Engineer: The target is MLP-like protein 328 from Arabidopsis thaliana: MATSGTYVTEVPLKGSAEKHYKRWRSENHLFPDAIGHHIQGVTIHDGEWDSHGAIKIWNYTCDGKPEVFKERREIDDENMAVTFRGLEGHVMEQLKVYDVIFQFIQKSPDDIICKITMIWEKQNDDMPEPSNYMKFVKSLAADMDDHVLKA

The starting design is an antibody Fv: VH: EVQLVQSGAEVKKPGSSVKVSCKASGGTFSSYAIGWVRQAPGQGLEWMGGIIPIFGTADYAQKFQGRVTITADESTTTAYMELSGLTSDDTAVYYCAREGDYWYGMDVWGQGTTVTVSS VL: EIVLTQSPDFQSVTPKEKVTITCRASQSIGSSLHWYQQKPDQPPKLLIKYASQSFSGVPSRFSGSGSGTDFTLTINGLEAEDAGTYYCHQSSSYPYTFGPGTKVDIK

Predicted starting complex, target first:
Amino acid sequence: MATSGTYVTEVPLKGSAEKHYKRWRSENHLFPDAIGHHIQGVTIHDGEWDSHGAIKIWNYTCDGKPEVFKERREIDDENMAVTFRGLEGHVMEQLKVYDVIFQFIQKSPDDIICKITMIWEKQNDDMPEPSNYMKFVKSLAADMDDHVLKA
Amino acid sequence: EVQLVQSGAEVKKPGSSVKVSCKASGGTFSSYAIGWVRQAPGQGLEWMGGIIPIFGTADYAQKFQGRVTITADESTTTAYMELSGLTSDDTAVYYCAREGDYWYGMDVWGQGTTVTVSS
Amino acid sequence: EIVLTQSPDFQSVTPKEKVTITCRASQSIGSSLHWYQQKPDQPPKLLIKYASQSFSGVPSRFSGSGSGTDFTLTINGLEAEDAGTYYCHQSSSYPYTFGPGTKVDIK
Repeated sequence: MATSGTYVTEVPLKGSAEKHYKRWRSENHLFPDAIGHHIQGVTIHDGEWDSHGAIKIWNYTCDGKPEVFKERREIDDENMAVTFRGLEGHVMEQLKVYDVIFQFIQKSPDDIICKITMIWEKQNDDMPEPSNYMKFVKSLAADMDDHVLKA
Repeated sequence: EVQLVQSGAEVKKPGSSVKVSCKASGGTFSSYAIGWVRQAPGQGLEWMGGIIPIFGTADYAQKFQGRVTITADESTTTAYMELSGLTSDDTAVYYCAREGDYWYGMDVWGQGTTVTVSS
Repeated sequence: EIVLTQSPDFQSVTPKEKVTITCRASQSIGSSLHWYQQKPDQPPKLLIKYASQSFSGVPSRFSGSGSGTDFTLTINGLEAEDAGTYYCHQSSSYPYTFGPGTKVDIK
């Protein structure tokens, strides 16, 4: 079993890459209303909602278990990409590296993809690969789709 | 059902420290924020700081930075708040409170601990 | 740090009448605004979470609205047991902060 790796997947979405990017880049306070069965809360620990280098705390339910996660984000407006770099949380007990990149790419006037890249390294060889977290973040992107279209 | 039970009332001299405990029962302790909120007589609520036990580090309101230490012990499901350099302005009721299952607001509160600072 | 203000500071209200309390944030907090009721010598009790969501067991006469910087708590048909002090609280960013409170008495 690999001790580190990179998962890459694409999630097809509808509408505007710019609006989807804005939601993930700047509007995380809207996540509990939109996808509250996944995300129950997001709190700014440091910075602003839209700041490069901001630190945010996420309260979420993954595989029926409530978890908490602290991340520092990096914003890349040129590529419409936001990176969540893992700092602390339940996921960090399994992984010592956990970085998730969400990039929004316009394919046609009404069709976009969200390219999700997860860079990870296990805490030790006995830990599972983070396939459950990849499934989780894919579900976030897919389920947010309807709520961005309505905005 | 989650409950928070705090340690008893204290009378302290200026310049001393006080440490208040907050024991949680029921629910998951490690992933929920425990906050400390005080209320001086006849005054409003003031957030002092908080901790998410799995993180192991606390965050503090600027007013209390350097005087307050907040900790959590997962093995006893107990959070602690220690305030040093006490003055008469620190006379208050001190509450611990926890965000509930939905992580929106503080849905469980301890009964409060009265701290009186007098010469 | 986000400052919350409340209006009015105090209301004396006839039973069965409507009470309106406002909370204003110094910057946008989305919907991360919560309302508490506190009676004398008791800890606060959560009434409304996330601007408009009623907490379990809260009577239907209590409702919340607003987003961004302006929020309202409404008691639609005040009852004697509703006397107390009402606080707003933001969880949008650390440090968390509370409004100064609105005292509601029965006339």

How does it sit?

Analyst: Structures and outcomes here are computed, not measured, with each effect drawn from comparing predicted interfaces. Numbering is sequential along each chain.

Heavy-chain Ile52, Ile54 and Phe55 in CDR-H2 cover a patch including target Ile57, Val68 and His90. In CDR-H3, heavy-chain Trp103 and Tyr104 rest on target Asn59 and Gln40. Light-chain Ser92 and Tyr94 in CDR-L3 pair backbone to backbone with target Ile44 on a strand, while light-chain Tyr50 lies against target Pro32 and Asp33 in a helix.

Engineer: If light-chain S91N and S92M were the only differences, would binding remain the same?

Analyst: No, it is predicted to fall sharply. The serines hydrogen-bond through their backbones to target Thr43 and Ile44. The new design has no reliable pose, so crowding at that strand is only a guess.

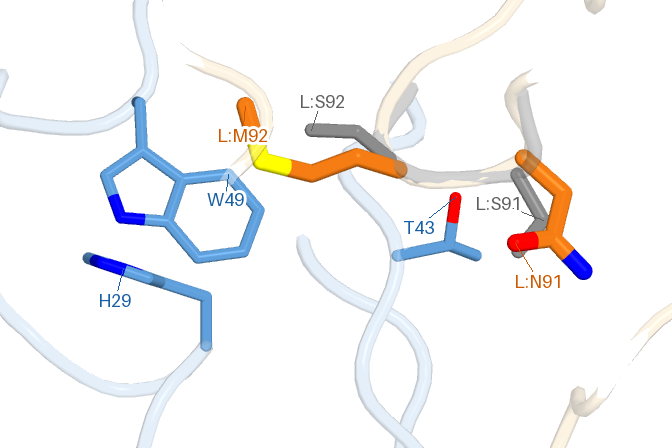
Light-chain S91N and S92M near target His29, Thr43 and Trp49, with old side chains gray, new ones orange and target residues blue. The close-ups each come from a single predicted structure, whose polar contacts are dashed; some don't hold up in repeat predictions, and the text doesn't count them.

Engineer: Indicate whether light-chain S92R with Y94L raises, lowers or preserves binding.

Analyst: It lowers predicted binding greatly. Both original residues bond to target Ile44, and the tyrosine also lies against target Thr43, His45 and Ile57. No dependable placement emerges to show which substitution matters.

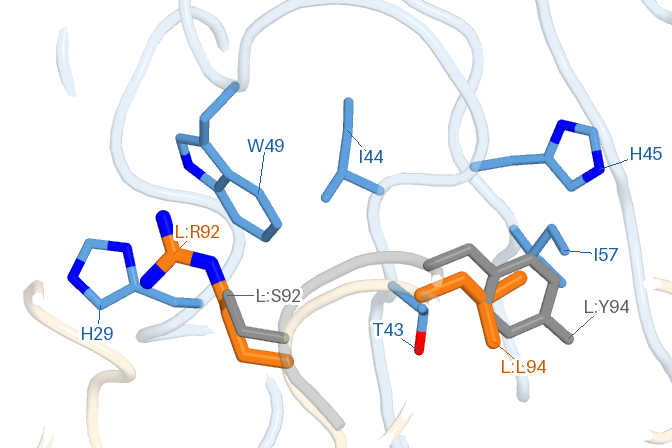
Light-chain S92R and Y94L near target Thr43, Ile44, His45 and Trp49.

Engineer: Estimate whether heavy-chain I54T with Y102I improves, impairs or maintains binding.

Analyst: It likely maintains modelled binding, so the start remains the running best. Heavy-chain Thr54 keeps target His90 and trades Glu93 for Gly89, while heavy-chain position 102 only grazes the target either way. A new hydrogen bond from heavy-chain Ser30 to target His90 may help offset packing lost elsewhere.

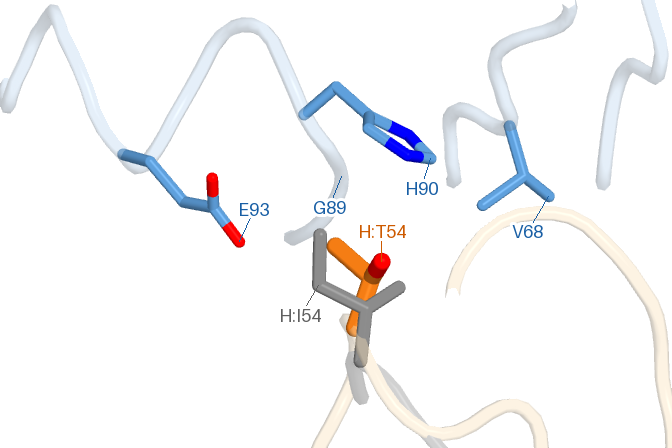
Heavy-chain I54T near target Gly89, His90 and Glu93.

Engineer: With only heavy-chain S30R and light-chain Y94L, would binding stay the same?

Analyst: No, it is predicted to increase, and this becomes the running best. Heavy-chain Ser30 in CDR-H1 just brushes target His90, whereas the longer, positive arginine forms a salt bridge with target Glu93. Light-chain Leu94 keeps the backbone bond to target Ile44 and contact with His45, but gives up Thr43 and Ile57. The bridge plausibly drives the gain, though neither substitution is isolated.

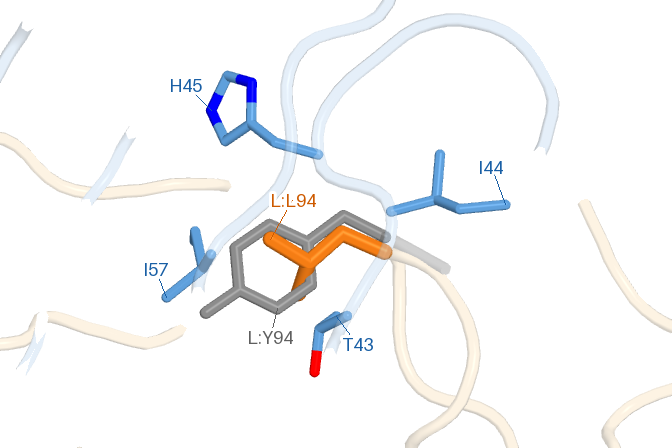
Light-chain Y94L near target Thr43, Ile44, His45 and Ile57.

Engineer: Does heavy-chain R30S with A33W raise, lower or preserve binding?

Analyst: It lowers predicted binding severely, leaving no trustworthy pose. The arginine that pairs with target Glu93 is gone, and a bulky ring replaces heavy-chain Ala33, which has no consistent target contact. There may be no room for it.

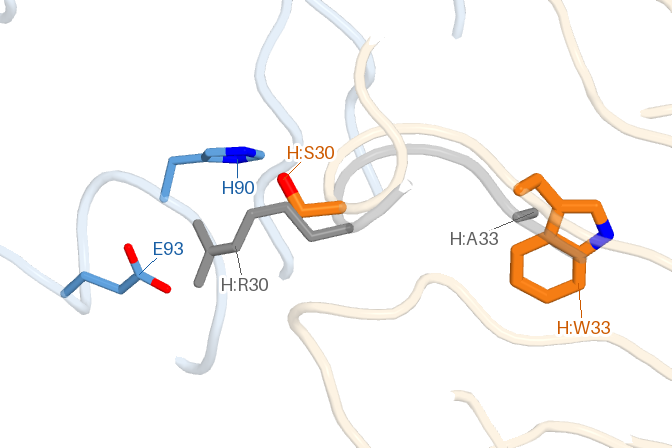
Heavy-chain R30S and A33W with target His90 and Glu93.

Engineer: Estimate the effect of heavy-chain R30S with light-chain S91Y.

Analyst: It probably impairs modelled binding, with some doubt. The bridge to target Glu93 disappears, and light-chain Tyr91 merely skims target Thr43, where serine makes a backbone hydrogen bond. Heavy-chain Tyr104 also comes away from target Pro32 and Gln40.

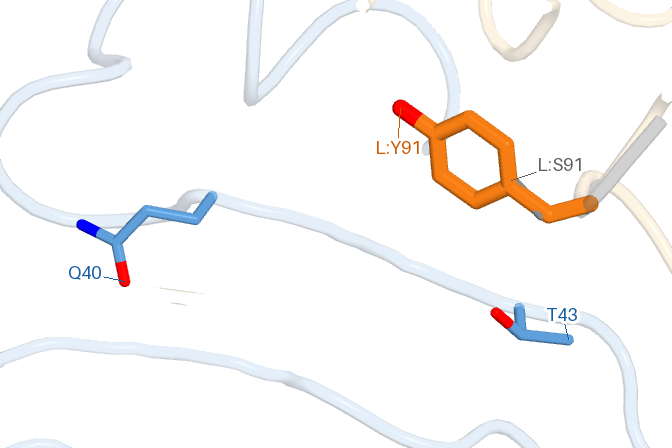
Light-chain S91Y near target Gln40 and Thr43.

Engineer: If heavy-chain D101S and light-chain S32Y and S93R were added to the running best, would binding remain the same?

Analyst: Yes, roughly, in the prediction, so they are not kept. Heavy-chain Ser101 gains only glancing contacts. Light-chain Tyr32 newly meets target His29, Gly41 and Val42, and light-chain Arg93 turns a faint contact into a salt bridge with target Glu48 and a hydrogen bond to the Gly47 backbone. CDR-H3 meanwhile loses packing against target Asn59 and Gln40, which may cancel those gains.

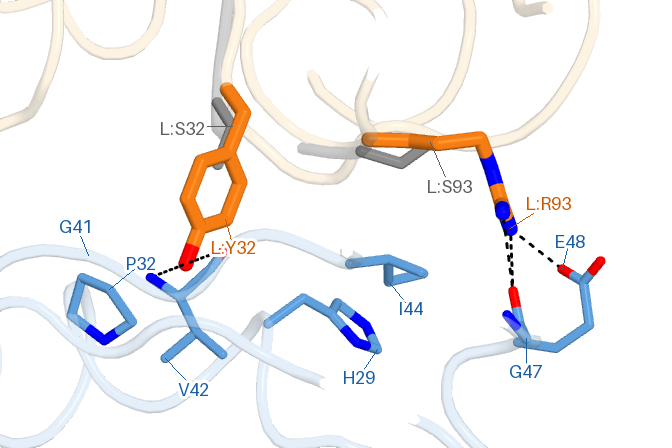
Light-chain S32Y and S93R near target His29, Val42, Gly47 and Glu48.

Engineer: Indicate what heavy-chain R30S with Y104F does to binding.

Analyst: It lowers predicted binding. The bridge to target Glu93 goes again, and the ring at heavy-chain position 104, lacking its hydroxyl, shifts from target Pro32 and Gln40 to Thr43 and Asn59. Either change could be responsible.

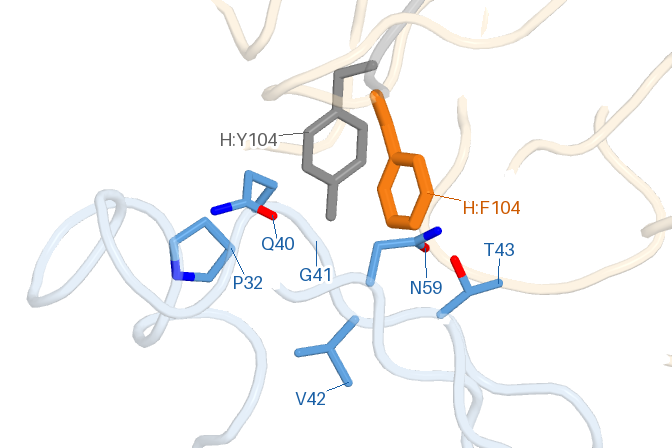
Heavy-chain Y104F near target Pro32, Gln40, Thr43 and Asn59.

Engineer: Are heavy-chain S31T and W103K with light-chain G30Y likely to improve, impair or maintain binding?

Analyst: They likely improve computed binding, and all three join the running best. Heavy-chain Thr31 keeps serine's hydrogen bond to target His90 and, with an extra methyl, nestles against Glu67, Val68 and His90. In CDR-L1, light-chain Tyr30 covers target His29 and Trp49, where glycine hardly reaches His29. These additions may outweigh heavy-chain Lys103 giving up tryptophan's contact with target Asn59.

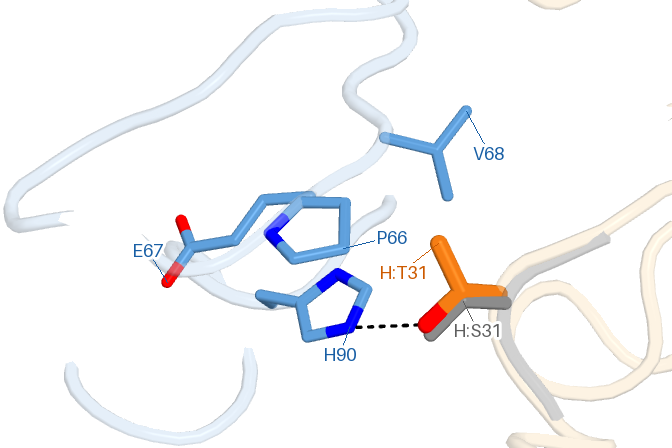
Heavy-chain S31T near target Glu67, Val68 and His90.

Engineer: Would binding be unchanged by heavy-chain T31V and K103H with light-chain L94S?

Analyst: No, it is predicted to drop steeply, with no convincing pose. Valine lacks the hydroxyl that threonine can offer target His90, and serine offers target His45 less surface than leucine. The replaced lysine only grazes target Gln40. The blame cannot be divided among them.

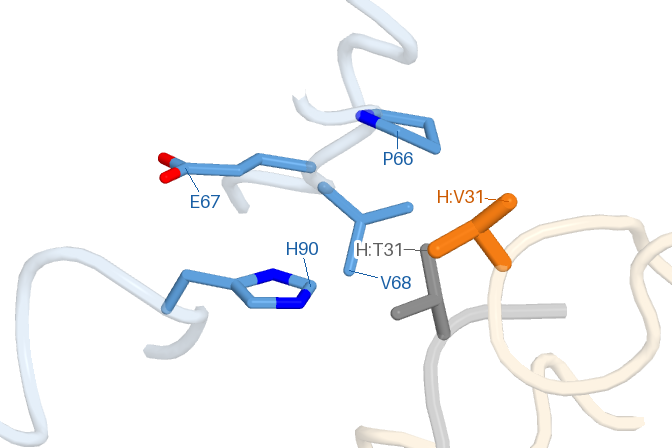
Heavy-chain T31V near target Pro66, Glu67, Val68 and His90.

Engineer: Does heavy-chain K103R with light-chain S32Y raise, lower or preserve binding?

Analyst: It lowers predicted binding. Yet heavy-chain Arg103 gains hydrogen bonds to target Thr43 and Asn59, and light-chain Tyr32 engages target His29 and Trp49, which serine does not. Heavy-chain Ile54 loses target Gly89, but the contacts do not really explain the decline.

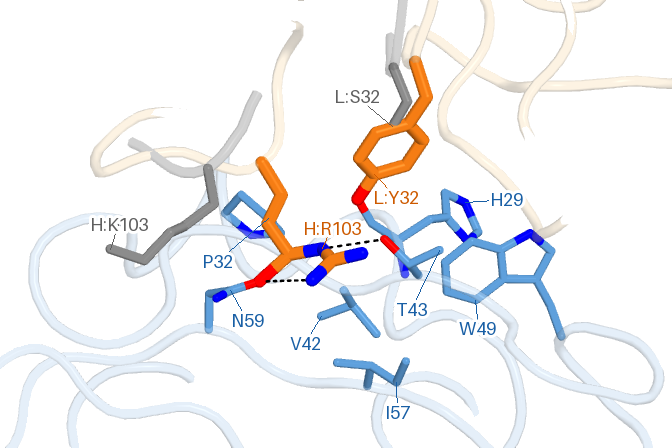
Heavy-chain K103R and light-chain S32Y near target His29, Thr43, Trp49 and Asn59.

Engineer: Estimate how heavy-chain Y102T with light-chain S32Y affects binding.

Analyst: It likely impairs modelled binding greatly. Heavy-chain Tyr102 rests on target Gln40 in the running best, and the new design cannot be placed with confidence. Light-chain Tyr32 might compete for space with light-chain Tyr30, since it is tolerated when that neighbor is glycine.

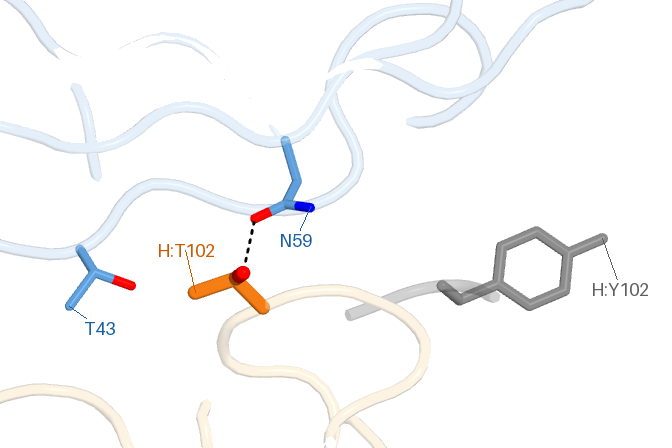
Heavy-chain Y102T near target Thr43 and Asn59, with the old binder laid onto the new pose.

Engineer: If heavy-chain Y102T and K103R and light-chain S31R were the only differences, would binding remain the same?

Analyst: No, it is predicted to increase, and all three carry forward. Light-chain Arg31 forms a salt bridge with target Asp33, where serine has no lasting contact. Heavy-chain Thr102 still meets target Gln40, and heavy-chain Arg103, unlike lysine, bonds to target Thr43 and lies against Asn59. Both heavy-chain substitutions also appear in the losing designs with light-chain S32Y, which casts suspicion on that tyrosine without proving it responsible.

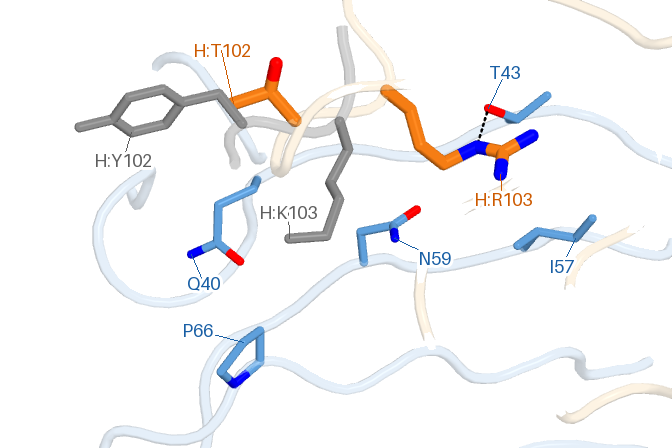
Heavy-chain Y102T and K103R near target Gln40, Thr43 and Asn59.

Engineer: Indicate whether heavy-chain T31V with light-chain Y50Q raises, lowers or preserves binding.

Analyst: It lowers predicted binding. Heavy-chain Val31 loses the hydrogen bond to target His90 despite matching threonine in size, suggesting that the hydroxyl matters. Light-chain Gln50 also loses tyrosine's hydrogen bond and packing with target Asp33. New CDR-H2 bonds to target Glu88 apparently do not compensate.

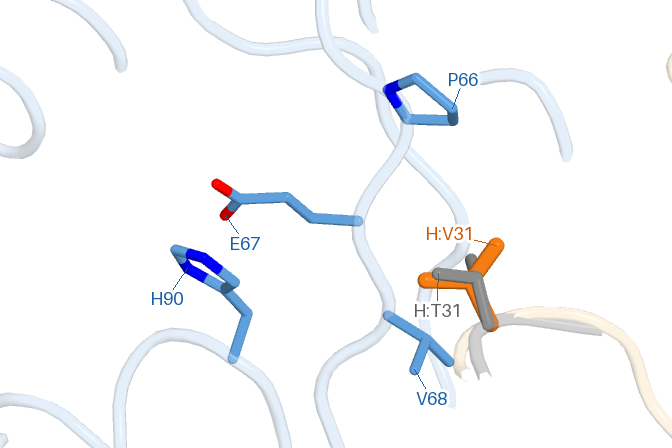
Heavy-chain T31V with target Glu67, Val68 and His90.

Engineer: Which design is best overall?

Analyst: The one with heavy-chain S30R, S31T, Y102T and W103R and light-chain G30Y, S31R and Y94L. It has a confidently modelled interface and is predicted to bind far better than the start: VH: EVQLVQSGAEVKKPGSSVKVSCKASGGTFRTYAIGWVRQAPGQGLEWMGGIIPIFGTADYAQKFQGRVTITADESTTTAYMELSGLTSDDTAVYYCAREGDTRYGMDVWGQGTTVTVSS VL: EIVLTQSPDFQSVTPKEKVTITCRASQSIYRSLHWYQQKPDQPPKLLIKYASQSFSGVPSRFSGSGSGTDFTLTINGLEAEDAGTYYCHQSSSLPYTFGPGTKVDIK

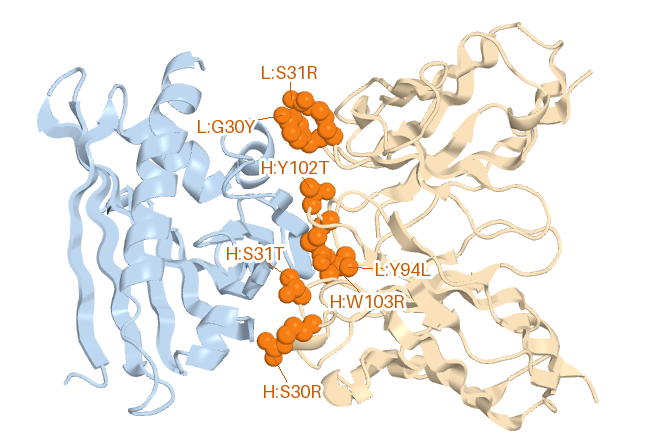
The final complex, with the target pale blue, the binder pale orange and side chains that differ from the start as orange spheres.

Engineer: What does this target want from a binder?

Analyst: The predictions favor arginines facing its acidic helix residues, with heavy-chain Arg30 at target Glu93 and light-chain Arg31 at target Asp33. They also favor a small hydroxyl-bearing side chain at heavy-chain 31 for target His90, tyrosines at light-chain 30 and 50 for the helix around target Asp33, and, in this combination, heavy-chain Arg103 for target Thr43. These build on the hydrophobic CDR-H2 patch over target Ile57 and Val68, heavy-chain Tyr104 at target Pro32 and Gln40, and the backbone pairing of light-chain Ser92 and Leu94 with target Ile44.

They disfavor larger residues at light-chain 91 and 92, tryptophan at heavy-chain 33, and light-chain Tyr32 alongside Tyr30. Because the substitutions come in groups, each of these preferences is an inference.